# Designing a minibinder against a Legionellales prophage regulatory protein-like protein

The target is a prophage regulatory protein-like protein from Legionellales, and the sequence used here may be one domain of it. Its binding site is a mostly helical surface bordered by strands.

Target sequence: MQHTEFKQQILFISDLEQILGRDRLTIRRWWLIGKFPRPVKLNGTTLAWHIESIEQWINNNIKQEETEVAI

Starting minibinder, 82 residues: SAREAARLFDENMNVSPEELRRAAVKFGLVPPSVTSPAEVRAAARRFAVDFVLQDAADRGKSLRQTARDFVVRFLETANADD

Modelled complex:
Amino acid sequence: MQHTEFKQQILFISDLEQILGRDRLTIRRWWLIGKFPRPVKLNGTTLAWHIESIEQWINNNIKQEETEVAI
Amino acid sequence: SAREAARLFDENMNVSPEELRRAAVKFGLVPPSVTSPAEVRAAARRFAVDFVLQDAADRGKSLRQTARDFVVRFLETANADD
Repeated sequence: MQHTEFKQQILFISDLEQILGRDRLTIRRWWLIGKFPRPVKLNGTTLAWHIESIEQWINNNIKQEETEVAI
Repeated sequence: SAREAARLFDENMNVSPEELRRAAVKFGLVPPSVTSPAEVRAAARRFAVDFVLQDAADRGKSLRQTARDFVVRFLETANADD
């Protein structure tokens, strides 16, 4: 499938809450104990993640499902 | 400010040192080998200040409201996942 539109490359904590369905404190806990990708700080304050890192994490950690929703 | 967020943490985090340590270890704020109540509380305070400042700004809420909510959410999160 060809994507010709601009794609979001950076995710913020609010985006992760929506994508993963988990509270931001849980996501920070996972990060702090080494079970989640490390963020970068934009402008020294705002936590941000590369979308590719999150996709890779999802694939590695949610692999038991027999079928992912394609859409 | 950071000072206000720290004061609000101290005002609202009133659980036992043992309960706080269990949560702090679960969150990876201190290793299990750290048993000093003062060191544990300092680590928890630093985490709370960083989180509360960012969360309050992100959600457009007061530091006081965010700090009160943090205590409940932090302890619930520490107890929920195993």

Structures and outcomes alike are computed, with each replacement's effect inferred from a prediction rather than measured.

In the starting model, binder F27 (helix 2), F47 and F51 (helix 3), and F70 (helix 4) gather around target L25. Salt bridges surround them: binder D50 pairs with target R28, binder D55 and D58 with target R24, and binder D81 with target R29. Binder R59 and R73 pair with target E17 and D23, respectively.

Each design is made from the best one so far, called the parent, and compared with it. Replacements always refer to the binder.

## F47→L

F47→L, in helix 3, is expected to hurt. The parent's phenylalanine rests against target L25, R28 and L32, whereas the leucine design cannot be placed reliably on the target. Leucine keeps the hydrophobic character but has a different shape and a shorter reach, which suggests that hydrophobicity alone is insufficient here.

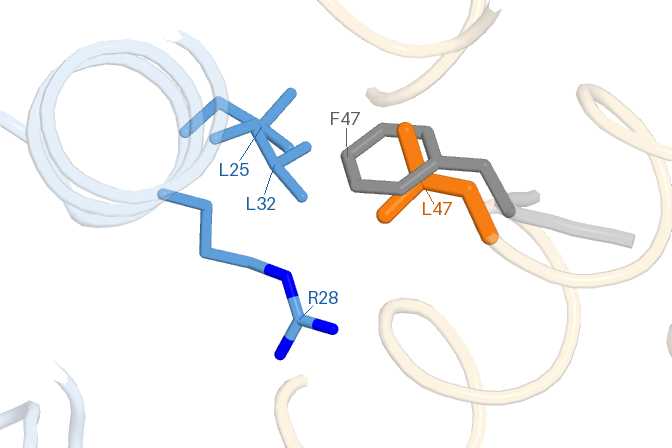
F47→L beside target L25, R28 and L32, with the old side chain in gray, the new one in orange and target residues in blue. Here and below, any dashes link polar atoms that lie close in one sampled model; only those that persist from model to model count as bonds in the text.

## D81→W

The loop replacement D81→W is also expected to hurt. Aspartate both touches target R29 and forms a salt bridge with it. Tryptophan keeps the contact but cannot pair charges. An aromatic ring can stack favorably on arginine, yet here that apparently does not repay the lost salt bridge.

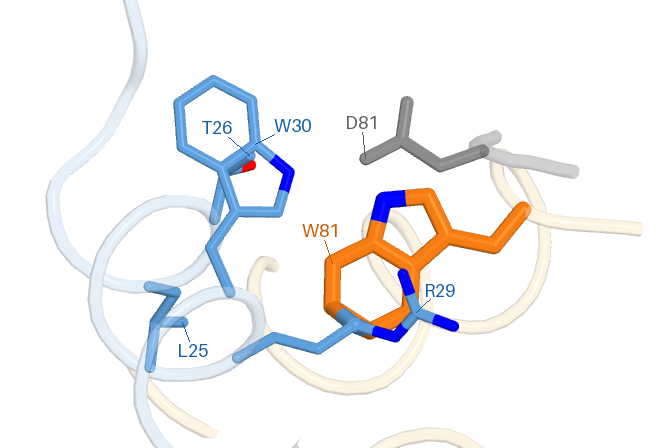
D81→W with target L25, T26, R29 and W30.

## G28→M

Filling out a loop position with G28→M is expected to hurt. The glycine only grazes target L32 and I33, while methionine settles against I33. This added contact does not explain the result. One possibility is that the loop relies on the backbone freedom of glycine.

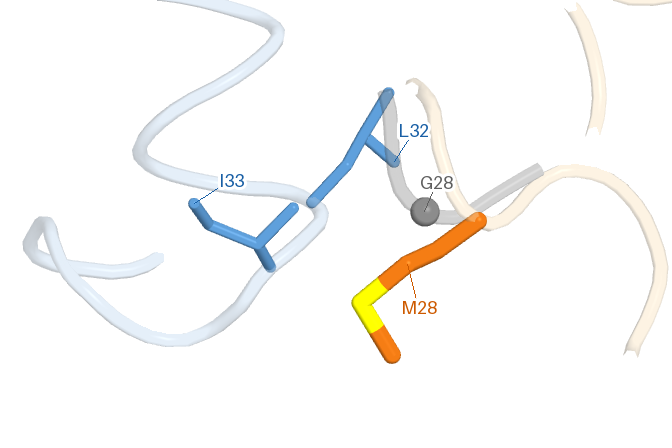
G28→M near target L32 and I33.

## F70→W

In helix 4, F70→W is expected to hurt badly. Phenylalanine lies against target L25, and with tryptophan the model finds no dependable arrangement of the complex. The larger double ring may not fit among the other binder side chains around that leucine.

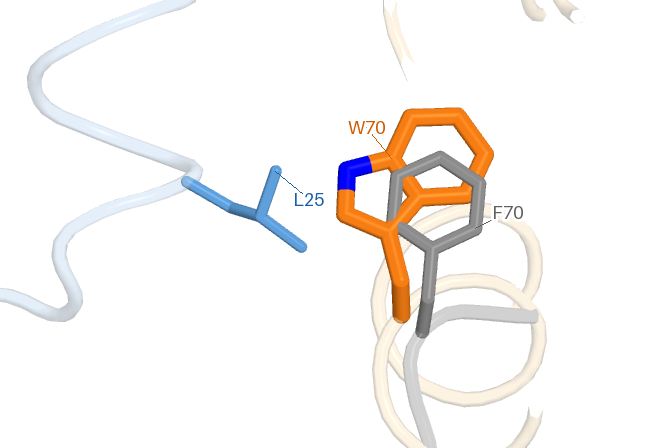
F70→W beside target L25, with the variant overlaid on the parent's pose.

## P31→S

P31→S is expected to make little difference, and the parent keeps its proline. Neither residue makes a lasting contact with the target from this loop position. Serine generally loosens a backbone relative to proline, but any such effect seems unimportant to the interface.

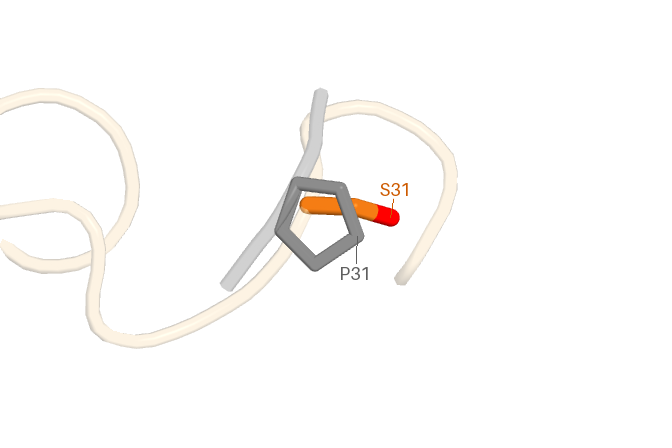
P31→S, with no target residue near enough to be drawn.

## R59→M

Removing a charge from helix 3 through R59→M is expected to hurt. The arginine forms a salt bridge with target E17, although it also sits near the positive target R24. Methionine would remove both the attraction and the possible repulsion, and its design has no trustworthy placement. On balance, arginine appears to contribute more than it costs.

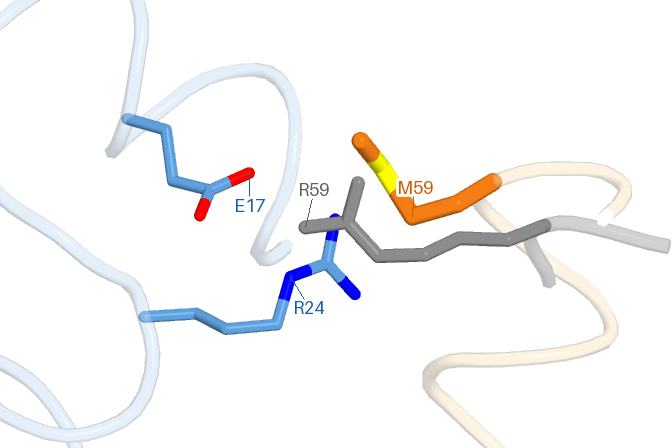
R59→M with target E17 and R24.

## D55→Q

D55→Q, a turn earlier in helix 3, is expected to hurt greatly. The parent's aspartate pairs with target R24, while the glutamine design leaves the binding geometry unresolved. Glutamine can form hydrogen bonds but is longer and uncharged, so polarity alone is probably no substitute for this salt bridge.

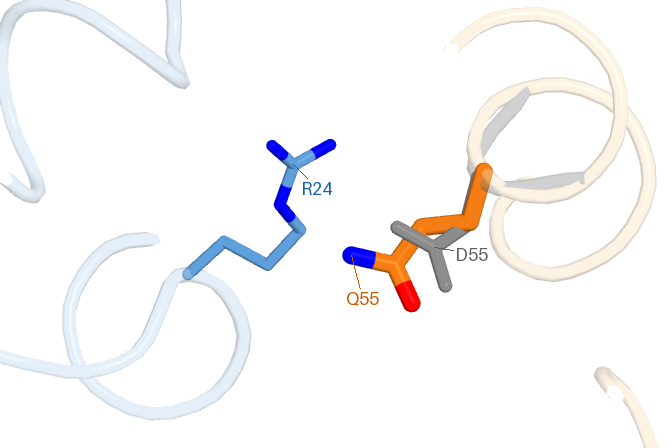
D55→Q beside target R24, with the variant superimposed on the parent's pose.

## D55→Y

Tyrosine at the same position, D55→Y, is likewise expected to hurt greatly. It cannot reproduce aspartate's salt bridge to target R24, and no convincing complex emerges. The amide and the aromatic ring differ widely in shape but both lack a negative charge, making that loss the likeliest common cause.

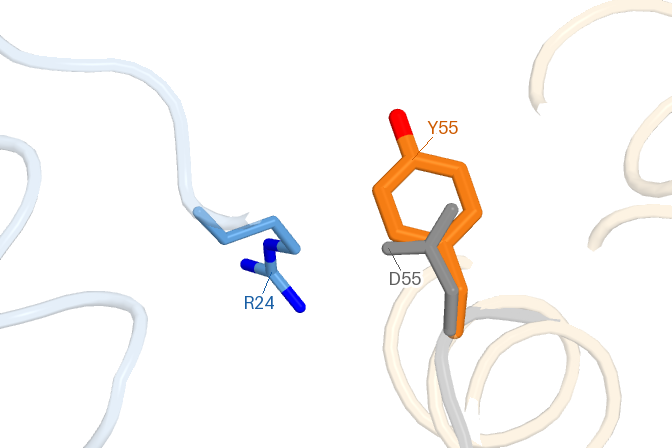
D55→Y beside target R24, with the variant superimposed on the parent's pose.

## R73→K

The helix 4 replacement R73→K is expected to be roughly neutral and is not carried forward. Lysine preserves the salt bridge to target D23, adds contact with target L25 and avoids arginine's close approach to target R24. The similar outcome suggests that either positive side chain can serve opposite D23.

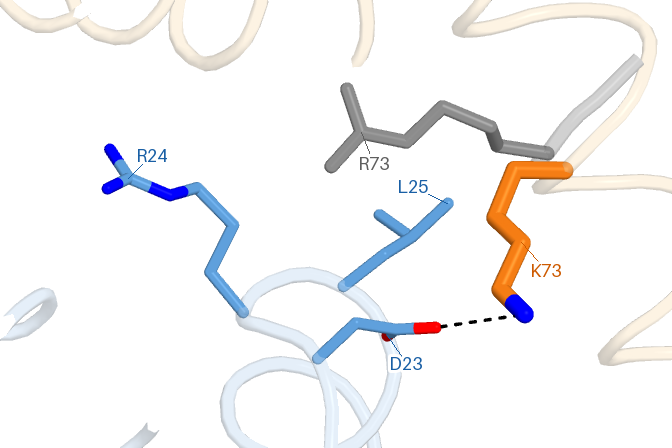
R73→K with target D23, R24 and L25.

## F47→I

F47→I is expected to hurt severely. Where phenylalanine lies across target L25, R28 and L32, isoleucine yields no placement firm enough to interpret. Like leucine, it may lack the necessary reach. It also branches next to the backbone, which suits helices less well and could account for the larger setback.

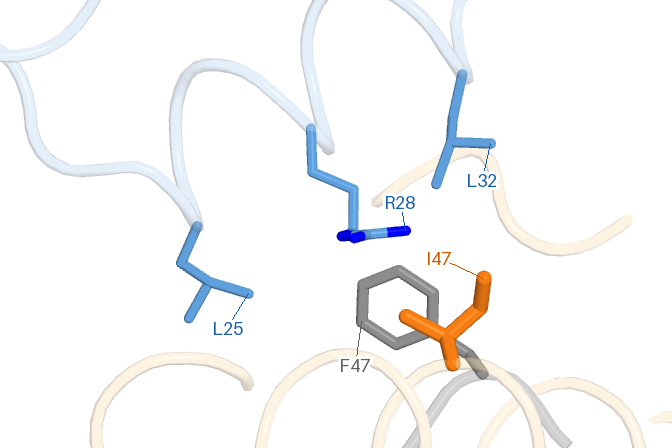
F47→I with target L25, R28 and L32.

## F47→E

Introducing an acid through F47→E is expected to help, and this design becomes the parent. Glutamate gives up the ring's contact with target L25, keeps touching target L32 and forms a salt bridge with target R28. Elsewhere, binder Q54, R59 and R73 gain packing against target L47, R24 and L25, respectively.

A position that holds a hydrophobic residue need not require one. Glutamate's methylene groups can lie against a leucine while its carboxylate meets an arginine, plausibly an advantage over phenylalanine, leucine and isoleucine alike.

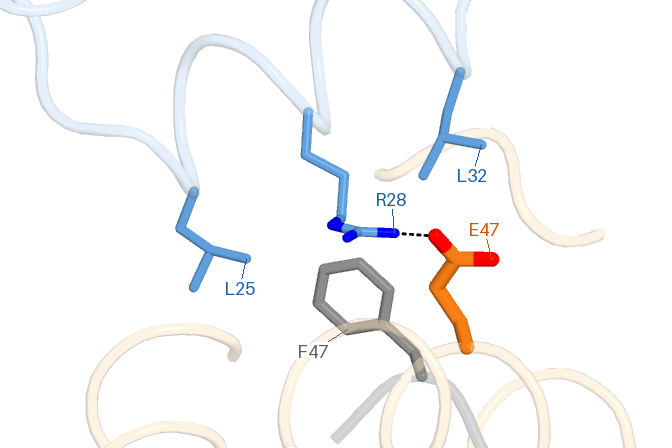
F47→E with target L25, R28 and L32.

## F51→Q

On the parent carrying E47, F51→Q is expected to hurt a great deal. This helix 3 phenylalanine sits against target R24, L25 and R28, in the middle of the site. With glutamine, the binder's position becomes uncertain. A flexible amide probably cannot replace a broad ring that covers a leucine and the flanks of neighboring arginines.

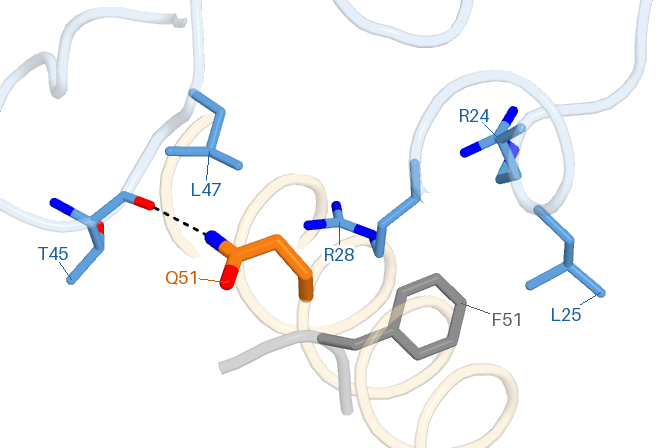
F51→Q among target R24, L25, R28, T45 and L47.

## Q54→E

Q54→E, in helix 3, is expected to help, so the parent now carries E47 and E54. Glutamine hydrogen-bonds to target R28 and the backbone of target T45, and it touches target L47. Glutamate forms salt bridges with target R28 and K41 while resting against T45 and L47. Binder F27 also gains contact with target R28, and binder D50 loses its bridge to that arginine.

Because glutamine and glutamate are nearly the same size, the gain most likely comes from placing a negative charge between positive target side chains.

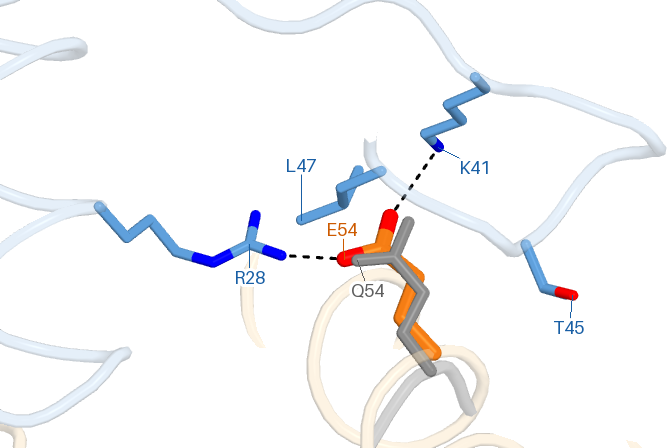
Q54→E with target R28, K41, T45 and L47.

## F51→D

Another acid in helix 3, from F51→D, is expected to hurt severely. The phenylalanine it replaces covers target R24, L25 and R28, and the aspartate design has no reliable docking geometry. Nearby arginines are apparently not enough to make an acid suitable. Together with the glutamine result, this points to a need for nonpolar bulk at binder position 51.

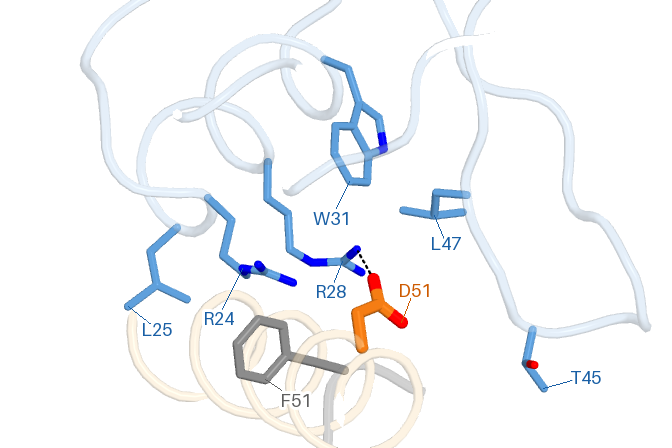
F51→D among target R24, L25, R28, W31, T45 and L47.

## R59→E

The charge reversal R59→E is expected to hurt badly. In the current parent, arginine lies against target R24 despite their like charges, and glutamate turns this into a salt bridge. These contacts look favorable and do not explain the outcome. Since methionine also fares worse than arginine, a positive charge may be useful here, perhaps to balance the nearby binder acids E54, D55 and D58.

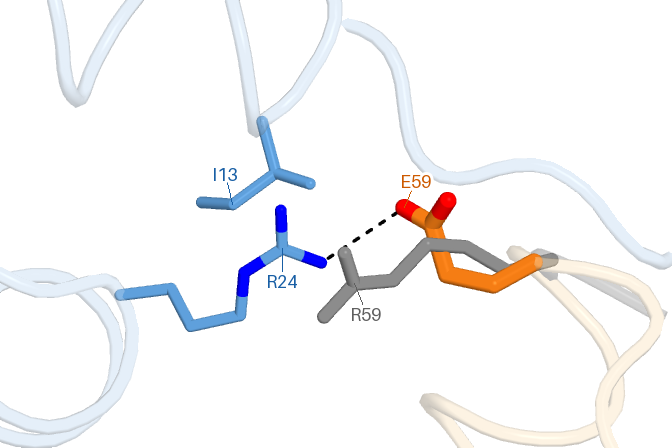
R59→E with target I13 and R24, with the parent binder overlaid on the new pose.

## E47→M

Returning to a nonpolar side chain with E47→M is expected to hurt. Glutamate touches target R28 and L32 and pairs with the arginine's charge, while methionine retains only the packing against R28. Binder E54 also loses its salt bridges to target R28 and K41 and its contact with target T45. New contacts from binder K26, D58 and T77 do not compensate. Binder E47 may therefore help seat helix 3 so that E54 can reach its partners.

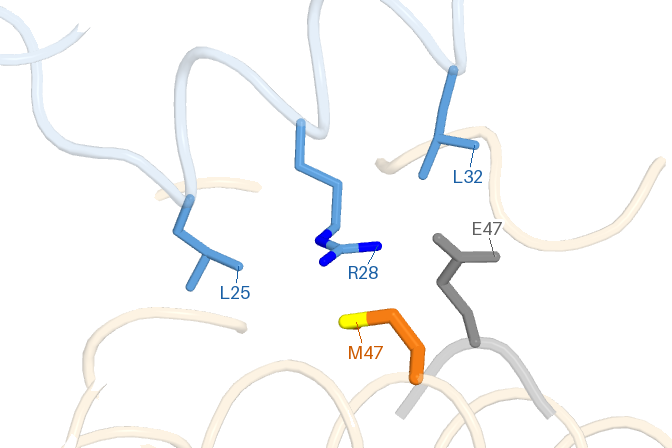
E47→M with target L25, R28 and L32.

## E54→R

E54→R is expected to hurt greatly. The parent's glutamate bridges target R28 and K41 and lies against target T45 and L47, whereas the arginine design gives no credible bound arrangement. A longer, positive side chain would probably be repelled here, consistent with the advantage of glutamate over neutral glutamine.

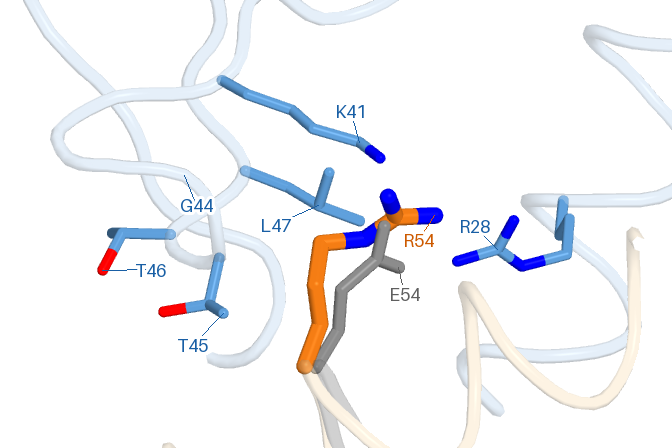
E54→R near target R28, K41, T45 and L47, with the variant overlaid on the parent's pose.

## T77→I

In helix 4, T77→I is expected to help, and it is kept. Threonine touches target R29 in the current parent, while isoleucine nestles against target L25 and T26. Binder K26 gains packing and a backbone hydrogen bond with target R29, and binder F27 loses contact with target R28 and L32.

Both side chains branch near the backbone, but isoleucine is larger and lacks the hydroxyl. It plausibly extends the nonpolar cover over target L25, though the changes along helix 2 may contribute too.

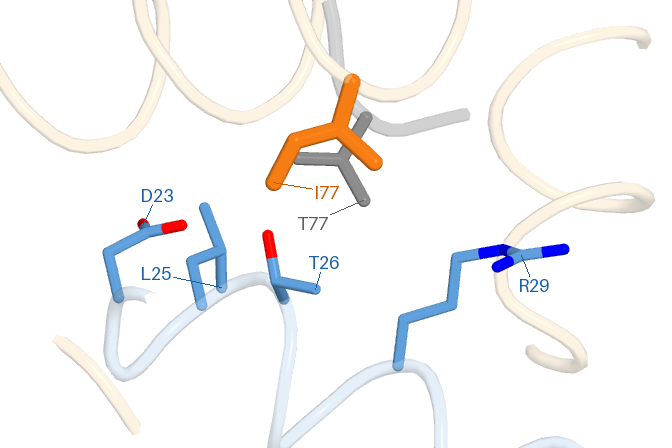
T77→I with target D23, L25, T26 and R29.

## F47→E/Q54→E/T77→I

The best design overall carries F47→E/Q54→E/T77→I. Together these replacements are expected to help greatly relative to the start, and the interface is predicted with confidence.

Final sequence: SAREAARLFDENMNVSPEELRRAAVKFGLVPPSVTSPAEVRAAARREAVDFVLEDAADRGKSLRQTARDFVVRFLEIANADD

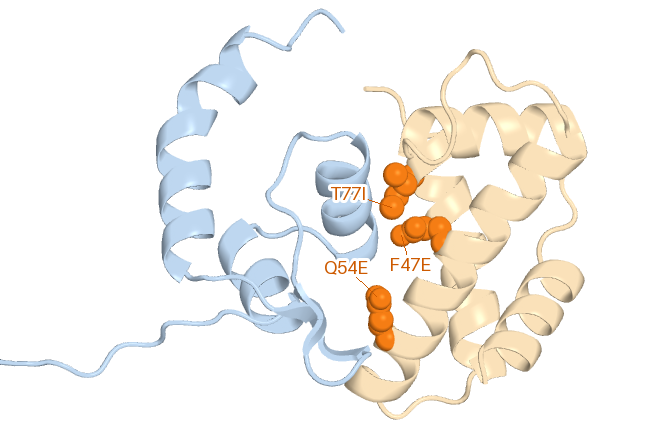
The whole final complex, with the target in pale blue, the binder in pale orange and the side chains from F47→E/Q54→E/T77→I as orange spheres.

## What this target wants from a binder

The predictions favor a fitted hydrophobic cluster around target L25, supplied by binder F27, F51, F70 and I77. Phenylalanine is strongly preferred to glutamine or aspartate at position 51 and to tryptophan at position 70, while isoleucine improves on threonine at position 77.

Around that cluster, they favor acids along helix 3 facing the target's positive side chains. Binder E47 meets target R28, binder E54 meets target R28 and K41, and binder D55 meets target R24. Binder D58 and D82 also pair with target R24 and R29, respectively, although neither is tested by replacement. Positive residues have their places as well, with arginine favored at binder position 59, near target E17, and either arginine or lysine at position 73, opposite target D23.

The predictions argue against aliphatic side chains at binder position 47, a positive charge at 54, loss of the acid at 55, methionine or glutamate at 59, and added bulk at loop positions 28 and 81. They favor placing acids beside the hydrophobic center while leaving that center intact.